Engineer: The target is the sulfur carrier protein TusA from Enterobacterales: MILNLIGLRCPEPIMVIRKTIRNIKKNEKILVLSDDPATKRDIPNFCYFMEHQLLKHEITIKPYRFLLKKGL

The starting antibody Fv is: VH: EVQLVESGGGLVQPGGSLRLSCAASGFTLSKYFIHWVRQAPGKGLEWVASIYSIIGGTSYADSVKGRFTISADTSKNTAYLQMNSLRAEDTAVYYCARYQDSVDDMSIPLGYWGQGTLVTVSS VL: DIQMTQSPSSLSASVGDRVTITCRASQSIGDYLAWYQQKPGKAPKLLIYSASTLQSGVPSRFSGSRSGTDFTLTISSLQPEDFATYYCQQGGTSGPEVTFGQGTKVEIK

In silico complex, binder last:
């Protein structure tokens, strides 16, 4: 699943990710695209605190990319 | 089977309008980026427009901005390209395309293409 | 935005030749580049994504590589069915927007 959050700004990216990940199965993956600088910190923190895996990310070129795997 | 079928091409006069359709089967269209890519006779590929229905996002090439509108009808699993104020340089084969899923890769290459529909803008 | 400069615009080669096509991005795009083959009257076909990953069902004579912003498609031993036009494309690095190179026509002698 690809989730395009380009153009969204804090707090909207995290709100959309949280809603999306609640509706998928454990071990399912989401590729998140964003261009909000806040997501560089917010998405890794979300994964850490919500016990999801951040498998890969790319933040040195736009759009930023985050490959998430649902834990709980 | 993932399939994309374009329709609605034809001959139209400059300044006229035309609506292209991209009928999708084998997947839920609203869950993916859908792209329109055109190719003028004897020329290369040119991206035209994209839609991602989950967040209502659309994008357009500068050459068509203000004249073309991309949309989707989720009940018909179909994307549309409304083309207004057509010009001779809009003459092309128009393809719709969808990215290929890759769960361990952060690229989104265009793995699925329709056969194309020809639009000719001529007086 | 990102420009993709592809070279050469055309080439002629014999069956069995090694063919090399180059694409340069106007800025860093990481490994997010795809290569397509297009035959006359047909839609493009994906060959390579992520700069070097071969698409399923594509013959192993095709390969891709990256050096900085320069990308290369190589056909190790040209076959008659490889007569086509080849395009590079930045693979989704700008979200919904995509940019193609201008194409390279490969003609078989």
């Amino acid at each position: 699943m690809i989730l395009n959050l380009i153009g969204l700004r804090c707090p909207e990216p995290i709100m959309v990710i949280r809603k999306t990940i609640r509706n998928i199965k454990k071990n399912e993956k989401i590729l998140v695209l964003s261009d909000d600088p806040a997501t560089k910190r917010d998405i890794p923190n979300f994964c850490y605190f919500m016990e999801h895996q951040l498998l890969k990310h790319e933040i040195t070129i736009k759009p930023y990319r985050f490959l998430l795997k649902k834990g709980l | 089977e993932v399939q994309l079928v374009e329709s609605g091409g034809g001959l139209v006069q400059p300044g006229g309008s035309l609506r292209l359709s991209c009928a999708a089967s084998g997947f839920t269209l609203s869950k993916y980026f859908i792209h329109w890519v055109r190719q003028a006779p004897g020329k290369g590929l040119e991206w035209v427009a994209s839609i991602y229905s989950i967040i209502g996002g659309t994008s357009y090439a500068d050459s068509v901005k203000g004249r073309f509108t991309i949309s989707a009808d989720t009940s018909k699993n179909t994307a549309y390209l409304q083309m207004n104020s057509l010009r001779a340089e809009d003459t092309a084969v128009y393809y719709c395309a969808r990215y290929q899923d890759s769960v361990d890769d952060m690229s989104i290459p265009l793995g699925y293409w329709g056969q194309g529909t020809l639009v000719t803008v001529s007086s | 935005d990102i420009q993709m400069t592809q070279s050469p615009s055309s080439l002629s080669a014999s069956v069995g030749d090694r063919v090399t096509i180059t694409c340069r991005a106007s800025q860093s795009i990481g490994d997010y580049l795809a290569w397509y083959q297009q035959k006359p009257g047909k839609a493009p076909k994906l060959l390579i994504y992520s700069a070097s990953t071969l698409q399923s069902g594509v013959p192993s004579r095709f390969s891709g590589s990256r050096s900085g912003t320069d990308f290369t498609l190589t056909i190790s031993s040209l076959q008659p069915e490889d007569f086509a036009t080849y395009y590079c494309q930045q693979g989704g690095t700008s979200g919904p927007e995509v940019t193609f190179g201008q194409g390279t026509k490969v003609e078989i002698k």

Where does it sit?

Analyst: Mostly on the target's strands. VH covers Ile2, Asn4, Lys29, Leu31 and Leu67, VL reaches loop residue Ile61, and both meet Arg65. Numbering is sequential along each chain, and residues without VH or VL belong to the target. Every structure and binding change here is computed, not measured in a lab.

Engineer: VH Tyr99 rests on Ile2. VH Met106 lies against Leu31, Lys56, His57, Arg65 and Leu67, with a backbone hydrogen bond to Arg65. How would VH Tyr99 to Met plus VH Met106 to Val change the interaction?

Analyst: It is predicted to weaken it, leaving no reliable pose. Short, branched valine may not span methionine's broad patch, though either mutation could be responsible.

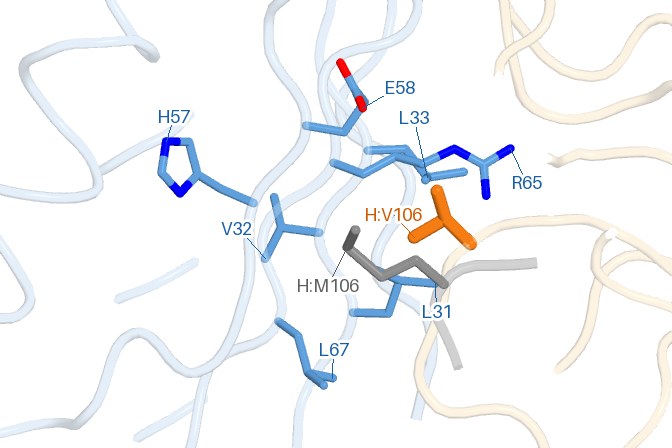
VH Met106 to Val near Leu31, Arg65 and Leu67, with the old side chain gray, the new orange and target residues blue. These views use one predicted model apiece and draw its polar contacts as dashes; the discussion ignores those that don't recur across predictions.

Engineer: VH Phe33 contacts Ile2 and Asn4, which VL Pro96 grazes. After VH Phe33 to Leu and VL Pro96 to Ser, does the binder attach better?

Analyst: No, less well in the prediction, and its placement is uncertain. Both side chains beside Asn4 change, so the cause is unresolved.

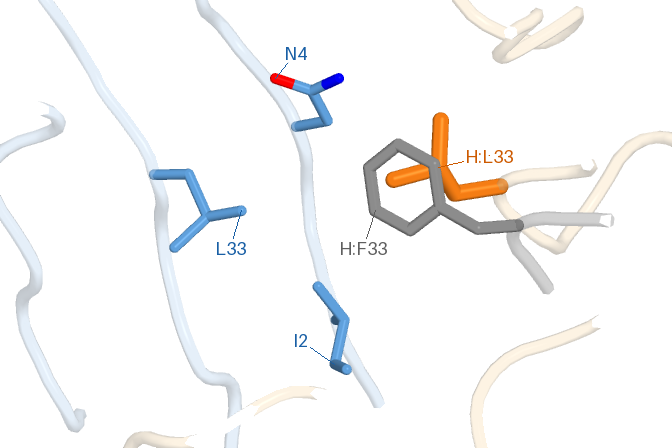
VH Phe33 to Leu near Ile2, Asn4 and Leu33.

Engineer: VL Ile29 brushes Ile61, and VL Thr93 skims Lys62, Pro63 and Arg65. True or false: VL Ile29 to Met with VL Thr93 to Ser outperforms the parent.

Analyst: False, it is expected to underperform, with no dependable pose. Such faint original contacts don't explain the loss.

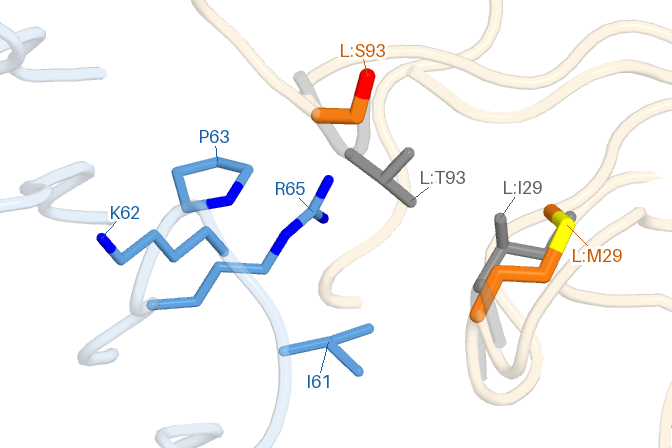
VL Thr93 to Ser and VL Ile29 to Met near Ile61, Pro63 and Arg65.

Engineer: VH Phe33 and VH Ile108 both touch Ile2, the former also Asn4. What would VH Phe33 to Tyr and VH Ile108 to Pro do?

Analyst: Predicted binding stays about the same, so the parent remains. Tyrosine hydrogen-bonds to the Asn4 backbone and proline meets Ile2 and Leu31, but VH Met106 loses Leu31 and Leu67. Gains and losses may cancel.

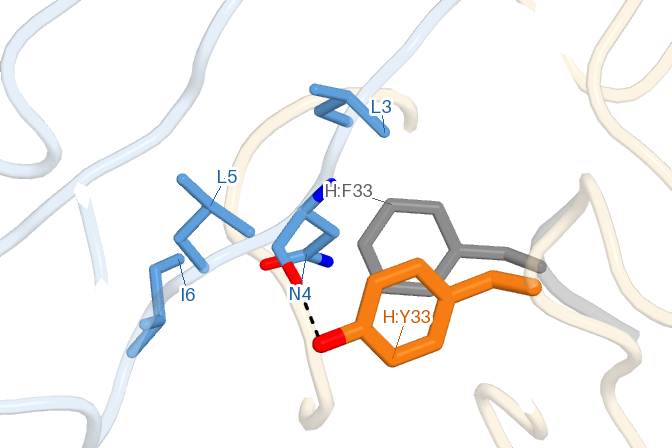
VH Phe33 to Tyr near Leu3, Asn4 and Ile6.

Engineer: Take VH Phe33 to Gln, again at Ile2 and Asn4, with VL Ser28 to Tyr, where serine just reaches Ile61. Does that attach better?

Analyst: Yes, far better in the prediction, and it becomes the parent. Glutamine hydrogen-bonds to Asn4 and tyrosine lies against Ile61. VH Ile55 gains Leu8 and VH Ile108 gains Leu33, while VL Gly91 loses its backbone bond to Arg65. Pairing two amides and covering a hydrophobic loop residue could both help.

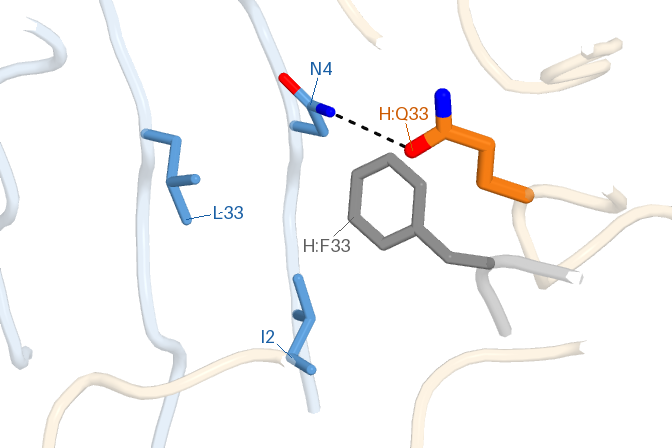
VH Phe33 to Gln near Ile2, Asn4 and Leu33.

Engineer: VL Gly30 grazes Ile61, and VL Gly92 grazes Pro63. True or false: VL Gly30 to Arg with VL Gly92 to Leu beats the parent.

Analyst: False, predicted binding is weaker. Yet arginine contacts Ile61, forms a salt bridge with Glu58 and hydrogen-bonds to Thr60, while leucine only skims Pro63 and Arg65. The contacts don't explain this; perhaps the loops need glycine's flexibility.

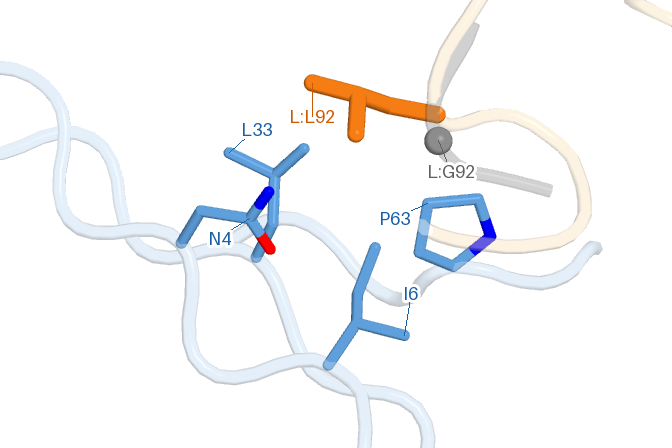
VL Gly92 to Leu near Ile6, Leu33 and Pro63.

Engineer: VL Gly30 and VL Pro96 lightly touch Ile61 and Asn4, respectively. How would VL Gly30 to Pro plus VL Pro96 to Asp affect binding?

Analyst: It is predicted to weaken it greatly, with no reliable placement. Proline may strain its loop, or aspartate may bring an unpaired charge to the interface.

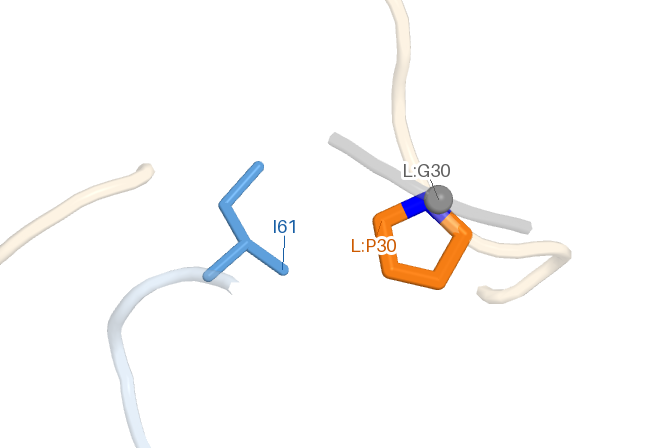
VL Gly30 to Pro near Ile61.

Engineer: VH Tyr52 hydrogen-bonds to the Ile2 backbone and rests on Asn4, which VL Pro96 hardly reaches. Is attachment better after VH Tyr52 to Phe and VL Pro96 to Tyr?

Analyst: Yes, it is predicted to improve, making this the parent. Phenylalanine gives up the hydrogen bond but covers Leu3 and Asn4, tyrosine presses against Asn4, and VH Ile55 gains Val16. Fuller packing probably outweighs the lost bond, though neither mutation is isolated.

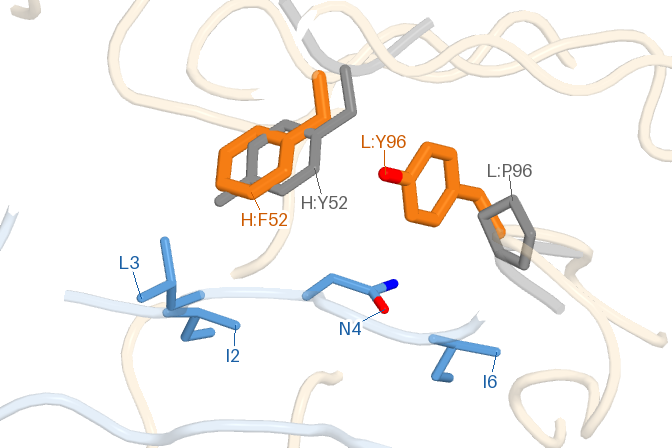
VH Tyr52 to Phe and VL Pro96 to Tyr near Ile2, Leu3 and Asn4.

Engineer: VH Ile108 sits on Ile2 and Leu33, and VL Tyr32 on Ile61 and Arg65. True or false: VH Ile108 to Met with VL Tyr32 to Gln outperforms the parent.

Analyst: False, it is expected to bind far worse, and no convincing pose emerges. Replacing a branched side chain and a flat ring with flexible chains may loosen both patches.

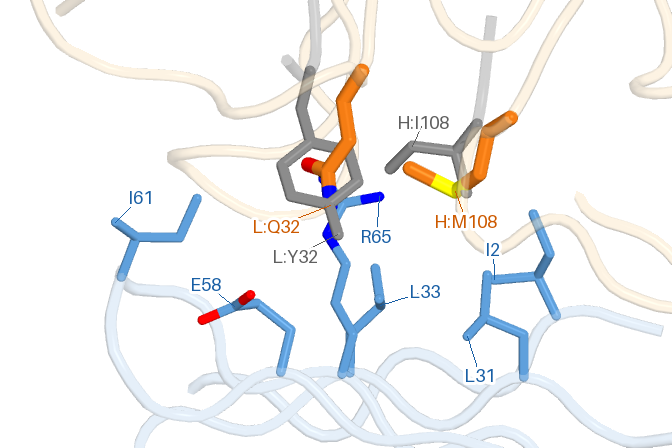
VH Ile108 to Met and VL Tyr32 to Gln near Ile2, Leu33, Ile61 and Arg65.

Engineer: VL Gly30 brushes Ile61, and VL Thr93 skims Ile6, Asp35, Lys62 and Pro63. What would VL Gly30 to Tyr and VL Thr93 to Tyr do?

Analyst: Predicted binding falls sharply, and the pose is uncertain. Two large rings may crowd the target's loop.

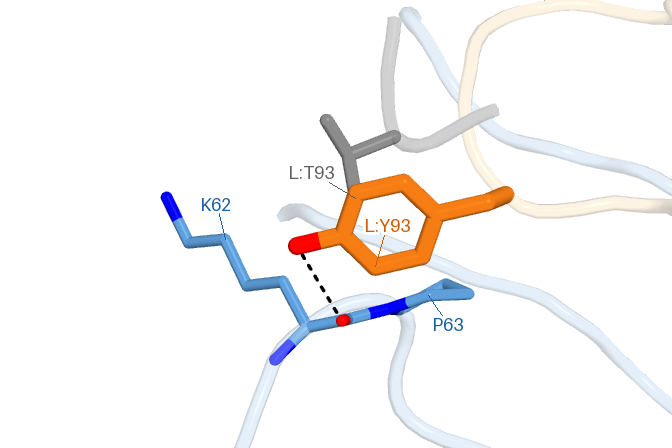
VL Thr93 to Tyr near Lys62 and Pro63.

Engineer: VH Val103 contacts Lys29, Leu31 and Leu67, and VH Met106 keeps its original patch. Does VH Val103 to Leu with VH Met106 to Gln attach better?

Analyst: No, far less well in the prediction. Leucine trades Leu67 for Ile2. Glutamine keeps the backbone bond to Arg65 but loses His57 and Leu67. Although VH Lys31 gains Met1, both mutated positions leave Leu67, and a polar amide probably suits this hydrophobic patch poorly.

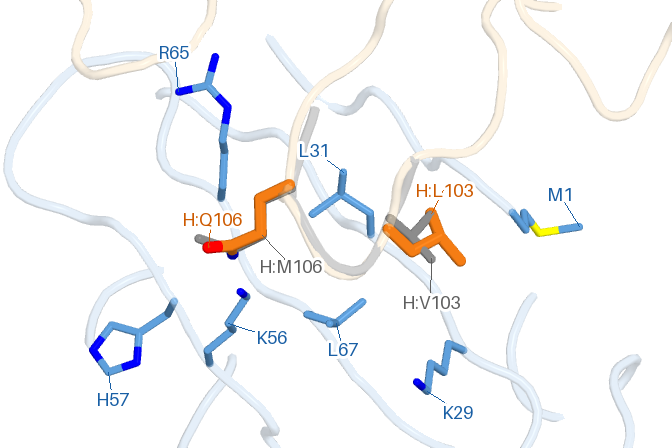
VH Met106 to Gln and VH Val103 to Leu near Lys29, Leu31 and Leu67.

Engineer: VH Ile55 rests on Leu8 and Val16, while VH Asp101 grazes Met1 and Ile2. True or false: VH Ile55 to Asp with VH Asp101 to Asn beats the parent.

Analyst: False, it is predicted to fall far short, with no settled pose. Placing a carboxylate against leucine and valine is likely costly, though the other mutation may contribute.

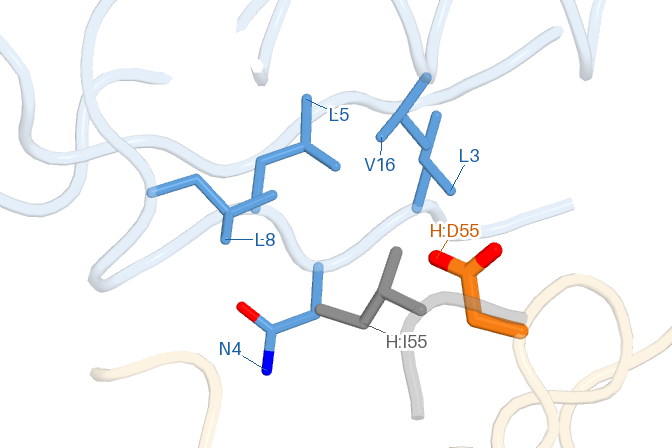
VH Ile55 to Asp near Leu3, Leu8 and Val16.

Engineer: VH Tyr99 now only brushes Ile2, and VL Tyr96 lies against Asn4. How would VH Tyr99 to Gln plus VL Tyr96 to Thr change things?

Analyst: They are expected to weaken binding greatly. Glutamine contacts Ile2, but threonine has no lasting target contact. VH Gln33 loses its Asn4 bond, and VH Ile55 loses Leu8 and Val16, despite gains at Met1 and Ile2. The rings may support their neighbours' fit.

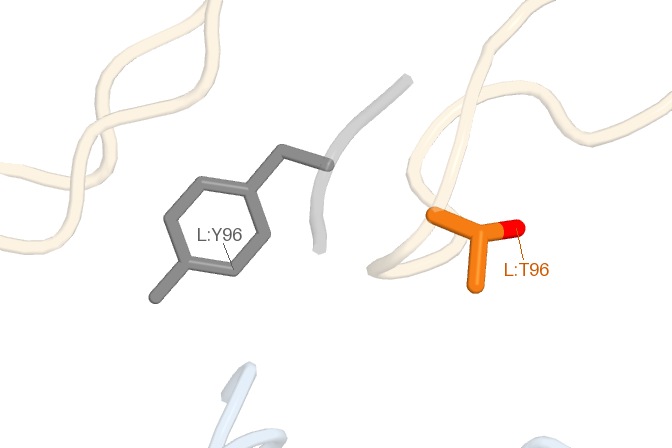
VL Tyr96 to Thr, with no target residue close enough to draw.

Engineer: VH Asp104 has a salt bridge with Lys29 and a backbone bond to Lys56. VH Ile108 covers Ile2 and Leu33. Is attachment better after VH Asp104 to Glu and VH Ile108 to Leu?

Analyst: Yes, predicted binding improves, and this becomes the parent. Those contacts persist, glutamate also lies along Lys29, and VH Tyr99 and VH Val103 settle onto Ile2. These conservative changes probably refine the fit while preserving charge and hydrophobicity.

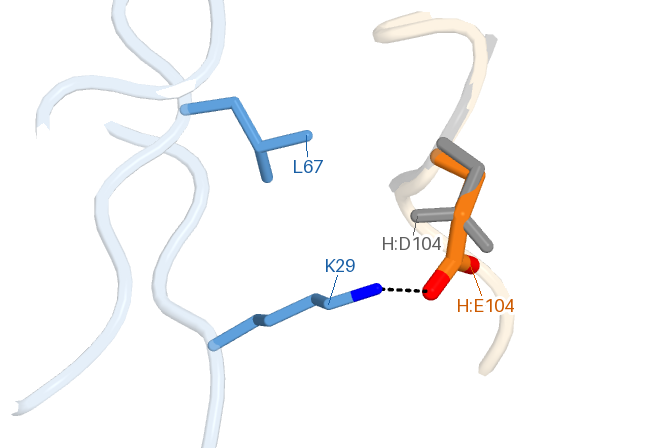
VH Asp104 to Glu near Lys29 and Leu67.

Engineer: VL Tyr28 covers Ile61, and VL Gly92 skims Ile6 and Pro63. True or false: VL Tyr28 to Ser with VL Gly92 to Leu outperforms the parent.

Analyst: False, it is predicted to bind far worse. Serine scarcely reaches Ile61, and leucine's new contacts with Ile61 and Pro63 don't compensate. That fits a useful role for the ring, but the leucine also appeared in an earlier weaker mutant.

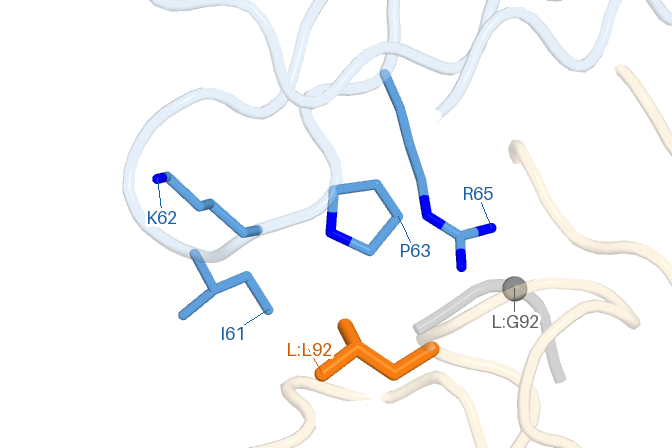
VL Gly92 to Leu near Ile61, Pro63 and Arg65.

Engineer: VH Glu104 pairs with Lys29 and bonds through the backbone to Lys56. VL Thr93 now rests on Pro63. What would VH Glu104 to Asp and VL Thr93 to Ser do?

Analyst: They are expected to weaken binding. Aspartate keeps both polar interactions but no longer lies along Lys29, and serine only grazes Pro63. Each loses one carbon, so reduced packing is a plausible cause.

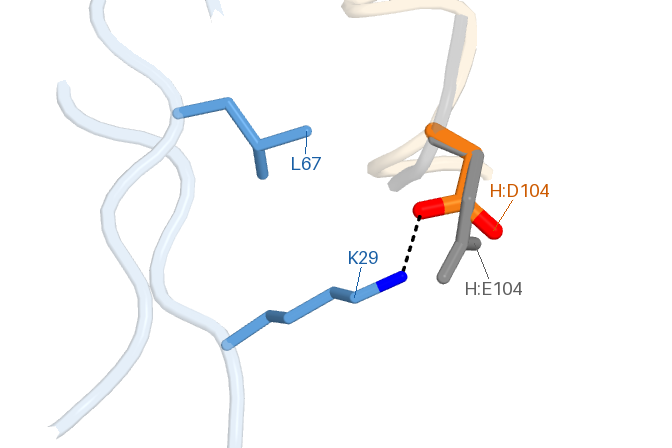
VH Glu104 to Asp near Lys29 and Leu67.

Engineer: VL Gly91 brushes Arg65, and VL Gly92 skims Ile6 and Pro63. Does VL Gly91 to Arg with VL Gly92 to Asp attach better?

Analyst: No, far less well in the prediction. Arginine merely grazes Leu33 and aspartate Pro63, with neither forming a salt bridge to the target. VH Leu108 gains Leu31, but VH Ile54 loses Leu3, and VH Ile55 loses Leu8 and Val16. The charged side chains may shift the whole binder.

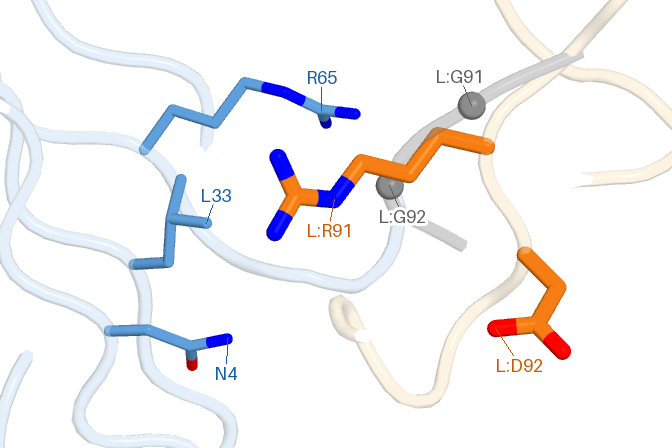
VL Gly92 to Asp and VL Gly91 to Arg near Asn4, Leu33 and Arg65.

Engineer: Which design is best overall?

Analyst: The current parent, predicted to bind far better than the start, with a confidently modelled interface. It carries VH Phe33 to Gln, VH Tyr52 to Phe, VH Asp104 to Glu, VH Ile108 to Leu, VL Ser28 to Tyr and VL Pro96 to Tyr.

Its sequence is: VH: EVQLVESGGGLVQPGGSLRLSCAASGFTLSKYQIHWVRQAPGKGLEWVASIFSIIGGTSYADSVKGRFTISADTSKNTAYLQMNSLRAEDTAVYYCARYQDSVEDMSLPLGYWGQGTLVTVSS VL: DIQMTQSPSSLSASVGDRVTITCRASQYIGDYLAWYQQKPGKAPKLLIYSASTLQSGVPSRFSGSRSGTDFTLTISSLQPEDFATYYCQQGGTSGYEVTFGQGTKVEIK

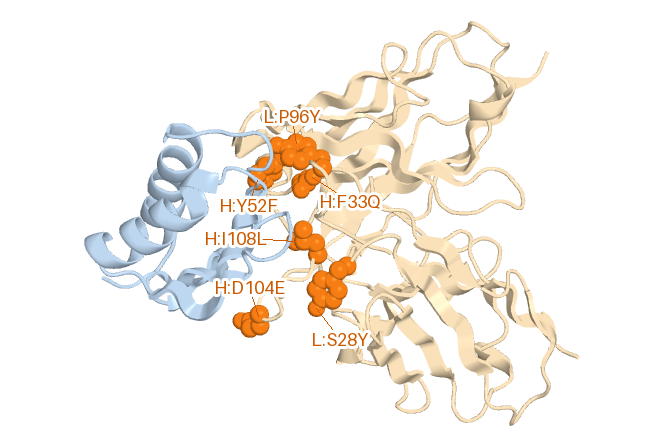
The final complex, target pale blue and binder pale orange, with side chains that differ from the start as orange spheres.

Engineer: What does this target want from a binder?

Analyst: The predictions favor broad hydrophobic coverage with a few matched polar contacts. VH Val103, VH Met106 and VH Leu108 supply nonpolar side chains for Ile2, Leu31, Leu33 and Leu67, with VH Tyr99 also on Ile2 and VH Ile55 on Leu8 and Val16. Asn4 suits an amide partner, VH Gln33, flanked by the rings of VH Phe52 and VL Tyr96. Lys29 suits a long acidic side chain, VH Glu104. VL Tyr28 and VL Tyr32 provide aromatic cover for Ile61, and VL Thr93 fits Pro63.

They disfavor polar or charged groups on the hydrophobic patches, shrinking the contacting tyrosines, and replacing VL Gly30, VL Gly91 or VL Gly92, even when new contacts appear. Because the mutations come in pairs, each single-position preference remains an inference.